# Editing a helical minibinder against the major tail protein

This site on the major tail protein poses a mixed chemical problem. Its β-strands are rich in isoleucine and other nonpolar residues, while the adjoining loops and helix bring hydroxyl groups and charges. A binder has to cover the greasy surface without stripping water from polar groups that it cannot pair.

Target sequence: MTMIGFESIEIRVLDEGEPVKDTNVFVLDGTQDKGATKKADITGLTSEIIKTFGSNLVYHTNAKGVGDISVGLELVDIPFKVLNEILGRKKVDDLISIGVDTEAPLCSLAIWSHDGKGQKIGIGFYKGRFSMEAIGVETKEKDNKELPTEKLTFVPMASDDSKTKGTYASFATTDEEVTKLRQNLKIAA

Starting minibinder, 65 residues: SRELKKVAERVIAELAKQESPYASMLRLMLTYTLGSVMQNGESPEALKKLRQIIDLAIKYIEENQ

Nothing here is measured: every structure and outcome comes from a prediction model. Each mutant is built on and compared with the template, the best design so far. Edited residues always belong to the binder.

## Glutamate 9 to lysine, methionine 29 to phenylalanine

Compared with the template, the binder carrying these two edits shows a predicted loss of affinity. In the template, Met29 of helix 2 rests against the target's Ile121, Gly122 and Phe171, while Glu9 of helix 1 only grazes target Phe53. The mutant cannot be placed reliably. A rigid ring may fit poorly where flexible methionine lies, though the charge reversal could also contribute. Neither edit is kept.

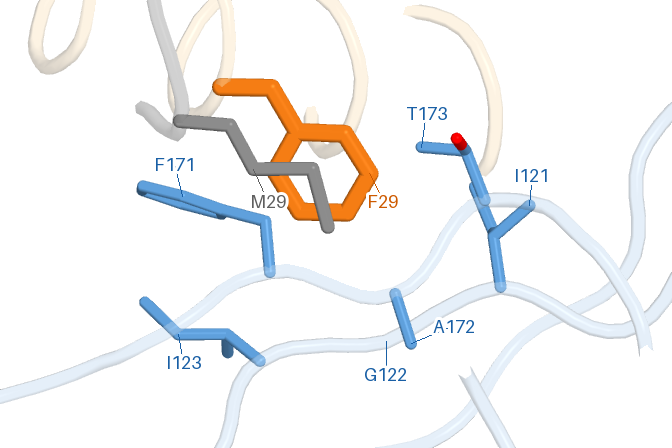
Methionine 29 to phenylalanine, with the old side chain gray, the new one orange and target residues, including Ile121, Gly122 and Phe171, blue. Here and below, any dashes link polar atoms that lie close in one sampled model; some don't hold up in repeat predictions, and the text doesn't count them.

## Tyrosine 22 to histidine, arginine 27 to leucine

This pair is likely a setback and is dropped. On helix 2, Tyr22 lies against the target's His114, Asp115 and Ile121, and Arg27 against target Ile50. Histidine offers a smaller ring, and leucine gives up reach and charge. With no dependable pose for the mutant, either could be responsible.

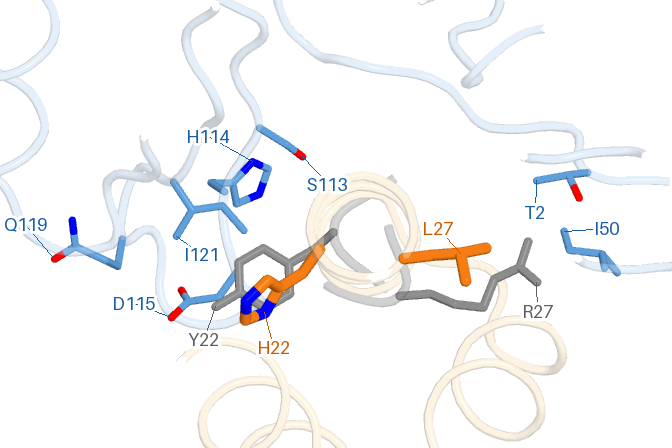
Tyrosine 22 to histidine and arginine 27 to leucine, with target Ile50, His114, Asp115 and Ile121.

## Tyrosine 22 to phenylalanine, tyrosine 32 to serine, leucine 56 to phenylalanine

From what the model says, these edits likely diminish binding, so the template stands. All three alter interface residues: Tyr22 loses its hydroxyl, Tyr32 loses the ring that meets target Ile49 and Phe171, and Leu56 of helix 3 grows bulkier beside target Thr173. The mutant's placement is too uncertain to show which matters.

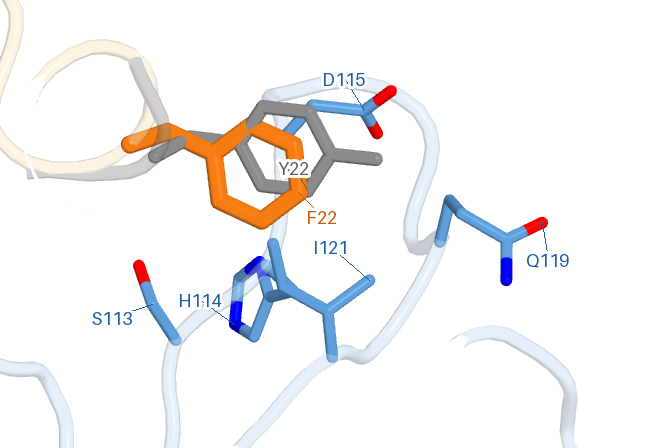
Tyrosine 22 to phenylalanine, laid onto the template's pose near target His114, Asp115 and Ile121.

## Proline 21 to arginine, asparagine 40 to threonine

Note on this pair: it weakens predicted affinity and is set aside. Pro21, early in helix 2, sits against target Gly5, whereas Asn40 has no lasting partner. A long, charged arginine may be hard to house so near the target's strand, but there is no trustworthy pose to confirm this.

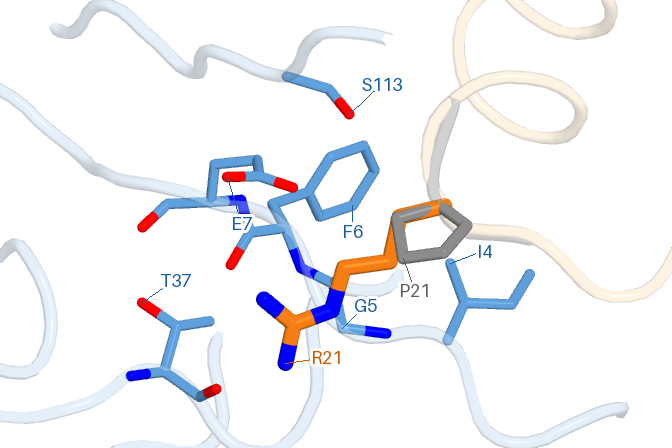
Proline 21 to arginine, laid onto the template's pose near target Gly5, Phe6 and Glu7.

## Methionine 25 to glutamate, lysine 49 to glutamine

Relative to the template, this mutant is expected to lose affinity. Met25 nestles among the target's Ile111, Trp112, Ile121, Gly122 and Ile123. Lys49 hydrogen-bonds to target Thr173 and forms a salt bridge with Glu177. Burying a carboxylate and removing an ion pair are both plausible costs, although the model settles on no clear complex. The template is unchanged.

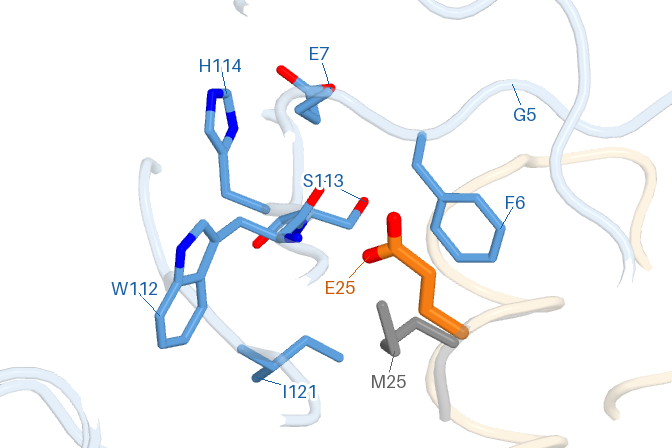
Methionine 25 to glutamate, laid onto the template's pose near target Trp112, Ser113 and Ile121.

## Tyrosine 32 to glutamine

Tyrosine 32 to glutamine is likely a large improvement. The tyrosine touches target Ile49 and Phe171; glutamine keeps only Phe171, and the binder shifts. Binder Pro21 now reaches target Phe6, Leu28 reaches target Ile4, and Glu63 presses against target Lys117. In exchange, Met25 and Leu28 leave target Ile123, and Thr31 leaves target Ile49.

Since position 32 itself loses a partner, the benefit probably comes from the slimmer side chain letting helix 2 seat differently. This mutant becomes the template.

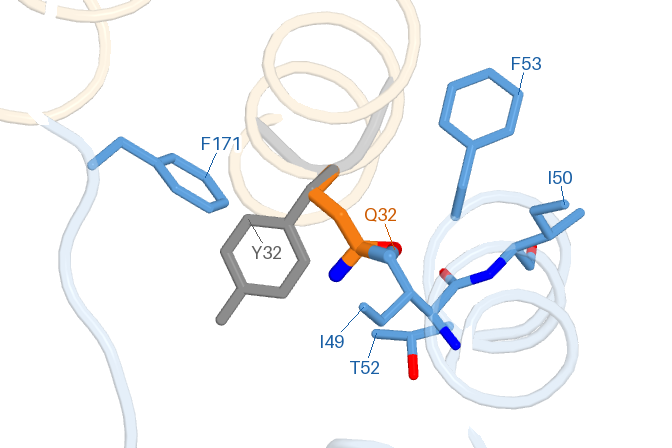
Tyrosine 32 to glutamine near target Ile49 and Phe171, with the old binder laid onto the new pose.

## Methionine 25 to threonine, asparagine 40 to histidine, glutamate 63 to serine

According to the model, this trio likely diminishes binding sharply. In the template, Met25 contacts target Ile111, Ser113 and Ile121, and Asn40 remains free. Glu63 pairs with target Lys117, though it also lies near the like-charged Asp115. Short, branched threonine may not reach methionine's partners, and serine cannot form the salt bridge. No reliable pose emerges, and the edits are discarded.

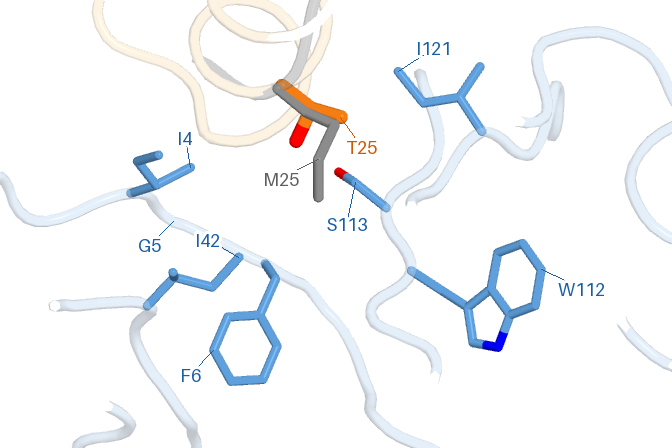
Methionine 25 to threonine, laid onto the template's pose near target Ile4, Ser113 and Ile121.

## Tyrosine 60 to tryptophan

Note on tyrosine 60 to tryptophan: it greatly weakens computed affinity. Tyr60 of helix 3 leans on target Asp115, whereas tryptophan only brushes it and the binder moves. The larger indole may not fit beside this loop in the template's orientation, though the small change in contact hardly explains so large a loss. Tyr60 stays.

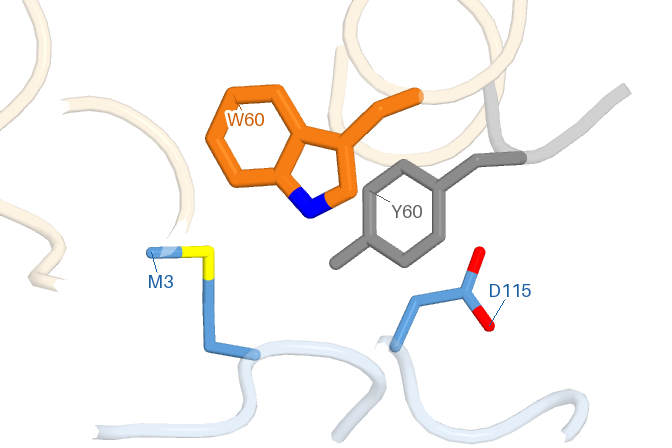
Tyrosine 60 to tryptophan, with target Met3 and Asp115.

## Leucine 28 to phenylalanine, lysine 49 to phenylalanine, glutamine 52 to arginine

In comparison to the template, the binder carrying these edits shows a predicted gain in affinity. Where Leu28 meets only target Ile4, Phe28 spans Thr2, Ile4, Ile42, Leu45 and Phe171. Phe49 gives up lysine's polar bonds and lies against target Tyr59, Phe171 and Thr173. Arg52, replacing a glutamine that scarcely reaches target Glu177, takes over both the salt bridge to it and the hydrogen bond to Thr173.

The pose shifts, costing Tyr22 a backbone hydrogen bond to target Ser113 and Glu63 its packing against target Lys117. The set seems to add nonpolar coverage while preserving the polar link, but no single edit can be credited. All three enter the template.

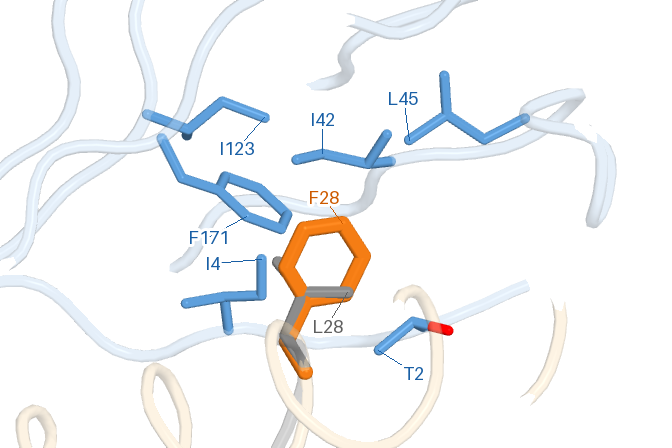
Leucine 28 to phenylalanine near target Ile4, Ile42, Leu45 and Phe171, with the old binder laid onto the new pose.

## Glutamate 42 to aspartate

Glutamate 42 to aspartate is likely a wash. This loop position has no persistent contact with the target in either form, and the edit keeps the charge while removing one methylene. The template retains Glu42.

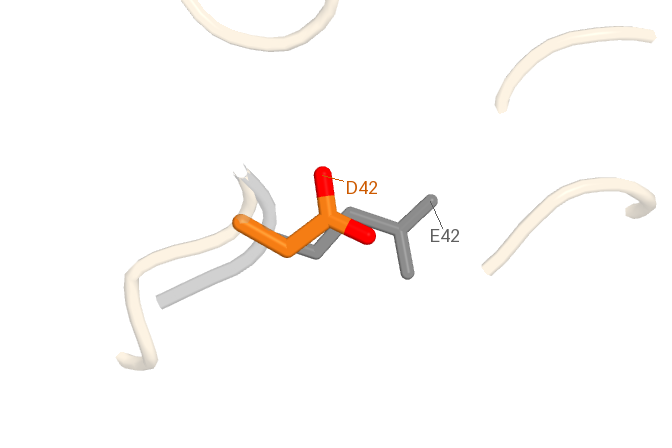
Glutamate 42 to aspartate, with no target residue close enough to draw.

## Proline 21 to glutamine, phenylalanine 28 to isoleucine, tyrosine 60 to phenylalanine

The model suggests that these edits diminish binding, and none is kept. Gln21 still covers target Gly5, Phe6 and Glu7, trading a backbone hydrogen bond to Ser113 for a bond to the backbone of Phe6. Ile28 loses the ring's contacts with target Ile42 and Phe171. Position 60 skims target Asp115 with either ring.

Elsewhere, binder Ser24 loses its hydrogen bond to the backbone of target Gly5, while Tyr22 regains its bond to target Ser113 and Met25 its contact with target Ile123. Reduced coverage at position 28 is a plausible cause, though it is not isolated.

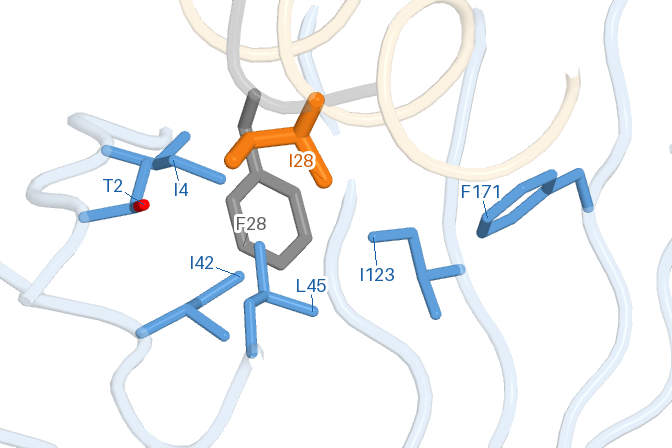
Phenylalanine 28 to isoleucine, with target Ile4, Ile42, Leu45 and Phe171.

## Methionine 25 to histidine, arginine 52 to methionine

Note on this pair: it severely weakens modelled affinity and is dropped. Histidine puts a polar ring where Met25 fits among target Ile4, Ile111, Ile121 and Gly122. Methionine at 52 cannot reproduce arginine's bonds to target Thr173 and Glu177. Both edits appear mismatched to their surroundings, but the mutant yields no credible pose to inspect.

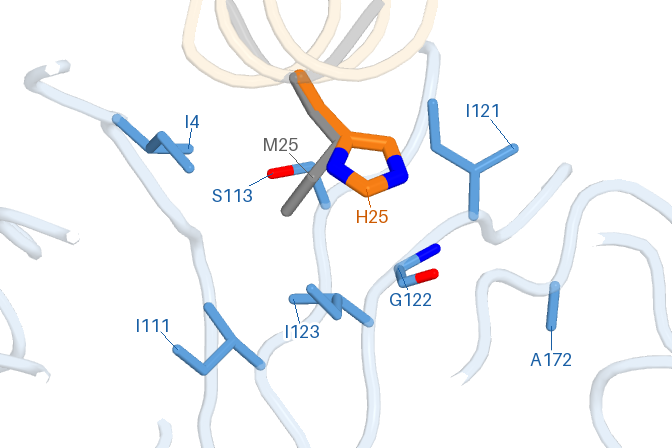
Methionine 25 to histidine, laid onto the template's pose near target Ile4, Ile111 and Ile121.

## Serine 36 to phenylalanine, glutamate 45 to glutamine, phenylalanine 49 to tryptophan

Against the template, this mutant shows essentially no change in predicted affinity. Ser36 lightly touches target Ser47, Glu48 and Tyr59, while Phe36 finds target Ile50. Gln45 loses glutamate's contact with target Phe53, and Trp49 keeps target Phe171 and Thr173 but loses Tyr59. Gains and losses may cancel, or each may be small. The template stands.

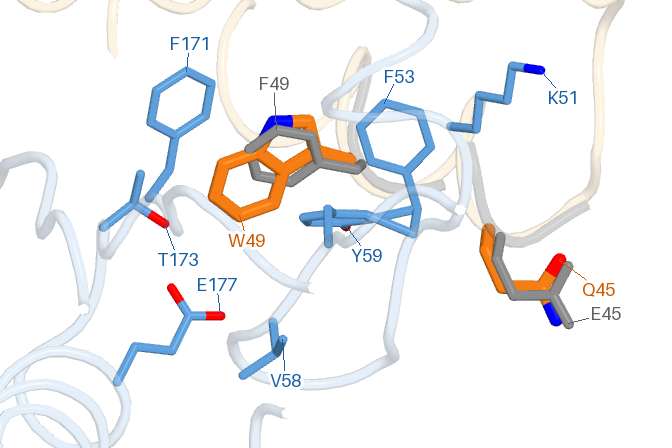
Phenylalanine 49 to tryptophan and glutamate 45 to glutamine, with target Phe53, Tyr59, Phe171 and Thr173.

## Phenylalanine 28 to glutamine

Phenylalanine 28 to glutamine is likely a major setback. The ring covers the patch formed by target Thr2, Ile4, Ile42, Leu45 and Phe171, and with glutamine there the model cannot place the binder reliably. An amide would probably pay to shed water with few hydrogen bonds in return. This lone edit ties the loss to position 28, and it is rejected.

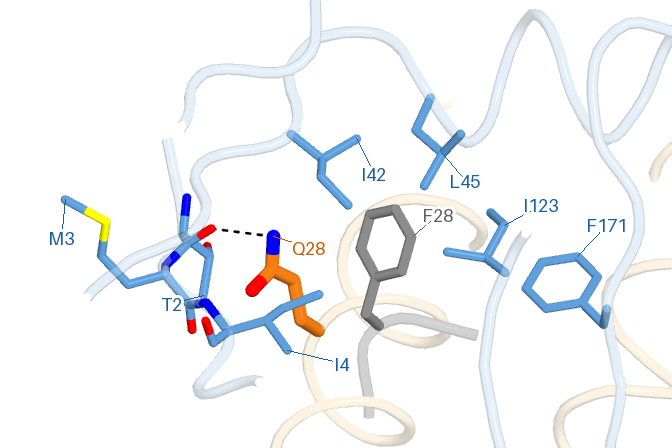
Phenylalanine 28 to glutamine, with target Ile4, Ile42, Leu45 and Phe171.

## Tyrosine 22 to asparagine, glycine 35 to threonine, serine 36 to tryptophan

From what the model says, these edits likely reduce binding. Asn22 makes a hydrogen bond to the backbone of target His114 in place of tyrosine's packing across His114, Asp115 and Ile121. Thr35 loses glycine's faint contact with target Ser47, and Trp36 merely grazes target Lys51.

Other links also go: Gln32 with target Phe171, Phe49 with target Thr173, and the salt bridge from Glu63 to target Lys117. The new hydrogen bond apparently does not repay these losses. The edits are not carried forward.

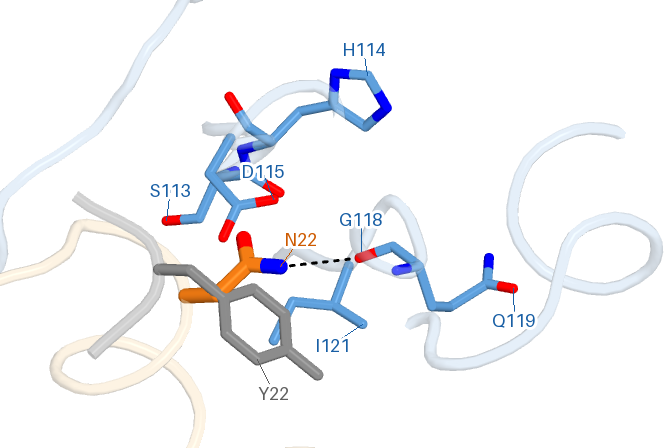
Tyrosine 22 to asparagine, with target His114, Asp115 and Ile121.

## Proline 21 to glycine

Note on proline 21 to glycine: it leaves predicted affinity about as is. Proline lies along target Gly5, Phe6 and Glu7 and makes a backbone hydrogen bond to Ser113, while glycine barely reaches Gly5 and Ser113. Those proline contacts seem to contribute less than their appearance suggests. Pro21 remains in the template.

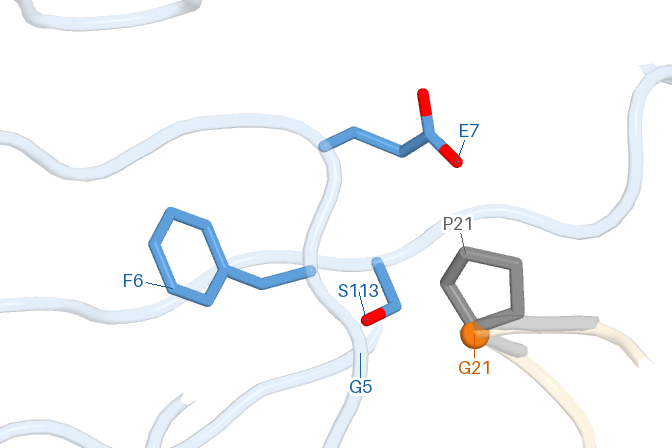
Proline 21 to glycine, with target Gly5, Phe6, Glu7 and Ser113.

## Tyrosine 22 to arginine, methionine 29 to serine, glutamate 45 to arginine

Compared with the template, this mutant shows a large predicted loss of affinity and is discarded. It removes the ring beside target His114, Asp115 and Ile121, shortens the methionine covering target Ile121, Gly122, Phe171 and Thr173, and reverses a charge beside target Phe53. Lost packing is a reasonable explanation, but no firm pose is available to test it.

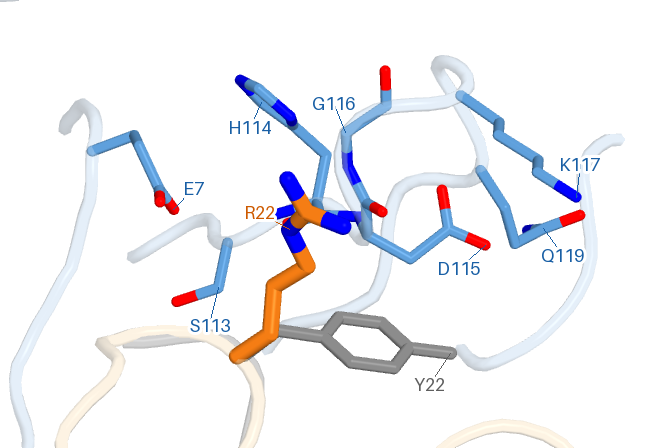
Tyrosine 22 to arginine, laid onto the template's pose near target His114, Asp115 and Lys117.

## Phenylalanine 28 to tyrosine, lysine 48 to histidine

This pair is likely an improvement, and both edits are adopted. Tyr28 keeps target Ile4, Ile42 and Phe171, releases Thr2 and Leu45, and adds Ile123. Position 48 has no stable target contact before or after. Along helix 2, Met25 gains target Trp112, Ser36 hydrogen-bonds to the backbone of target Ser47, and Asn40 meets target Glu48.

Location makes Tyr28 the likelier contributor, but the edits are not tested separately, and no hydrogen bond from its hydroxyl to the target appears.

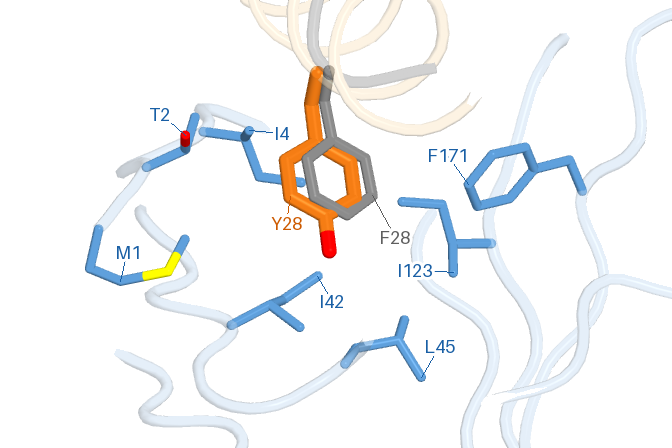
Phenylalanine 28 to tyrosine, with target Ile4, Ile42, Ile123 and Phe171.

## The resulting design and what the target wants

That last mutant is the best overall. It differs from the start by Tyr28, Gln32, His48, Phe49 and Arg52, and is predicted to bind far better, with a confidently modelled interface.

Final sequence: SRELKKVAERVIAELAKQESPYASMLRYMLTQTLGSVMQNGESPEALHFLRRIIDLAIKYIEENQ

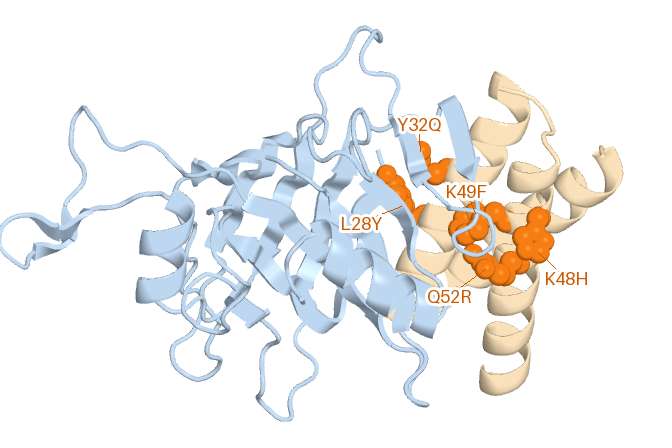
The whole final complex, with the target pale blue, the binder pale orange and side chains that differ from the start as orange spheres.

The predictions favor a largely nonpolar face on helix 2. Position 28 does best with an aromatic ring against target Ile4, Ile42 and Phe171. Flexible methionines at 25 and 29 cover the strand around target Ile121, and Tyr22 lies beside target His114 and Asp115. Every mutant replacing one of these three fares worse, though always alongside other edits. At position 32, glutamine is strongly preferred to tyrosine.

On helix 3, the favored arrangement has an aromatic residue at 49 against target Phe171, arginine at 52 paired with target Thr173 and Glu177, and Tyr60 and Glu63 facing target Asp115 and Lys117. The clearest things to avoid are glutamine at 28 and tryptophan at 60. With less certainty, the predictions also argue against polar or charged replacements for the two methionines, and against removing the positive charge that meets target Glu177.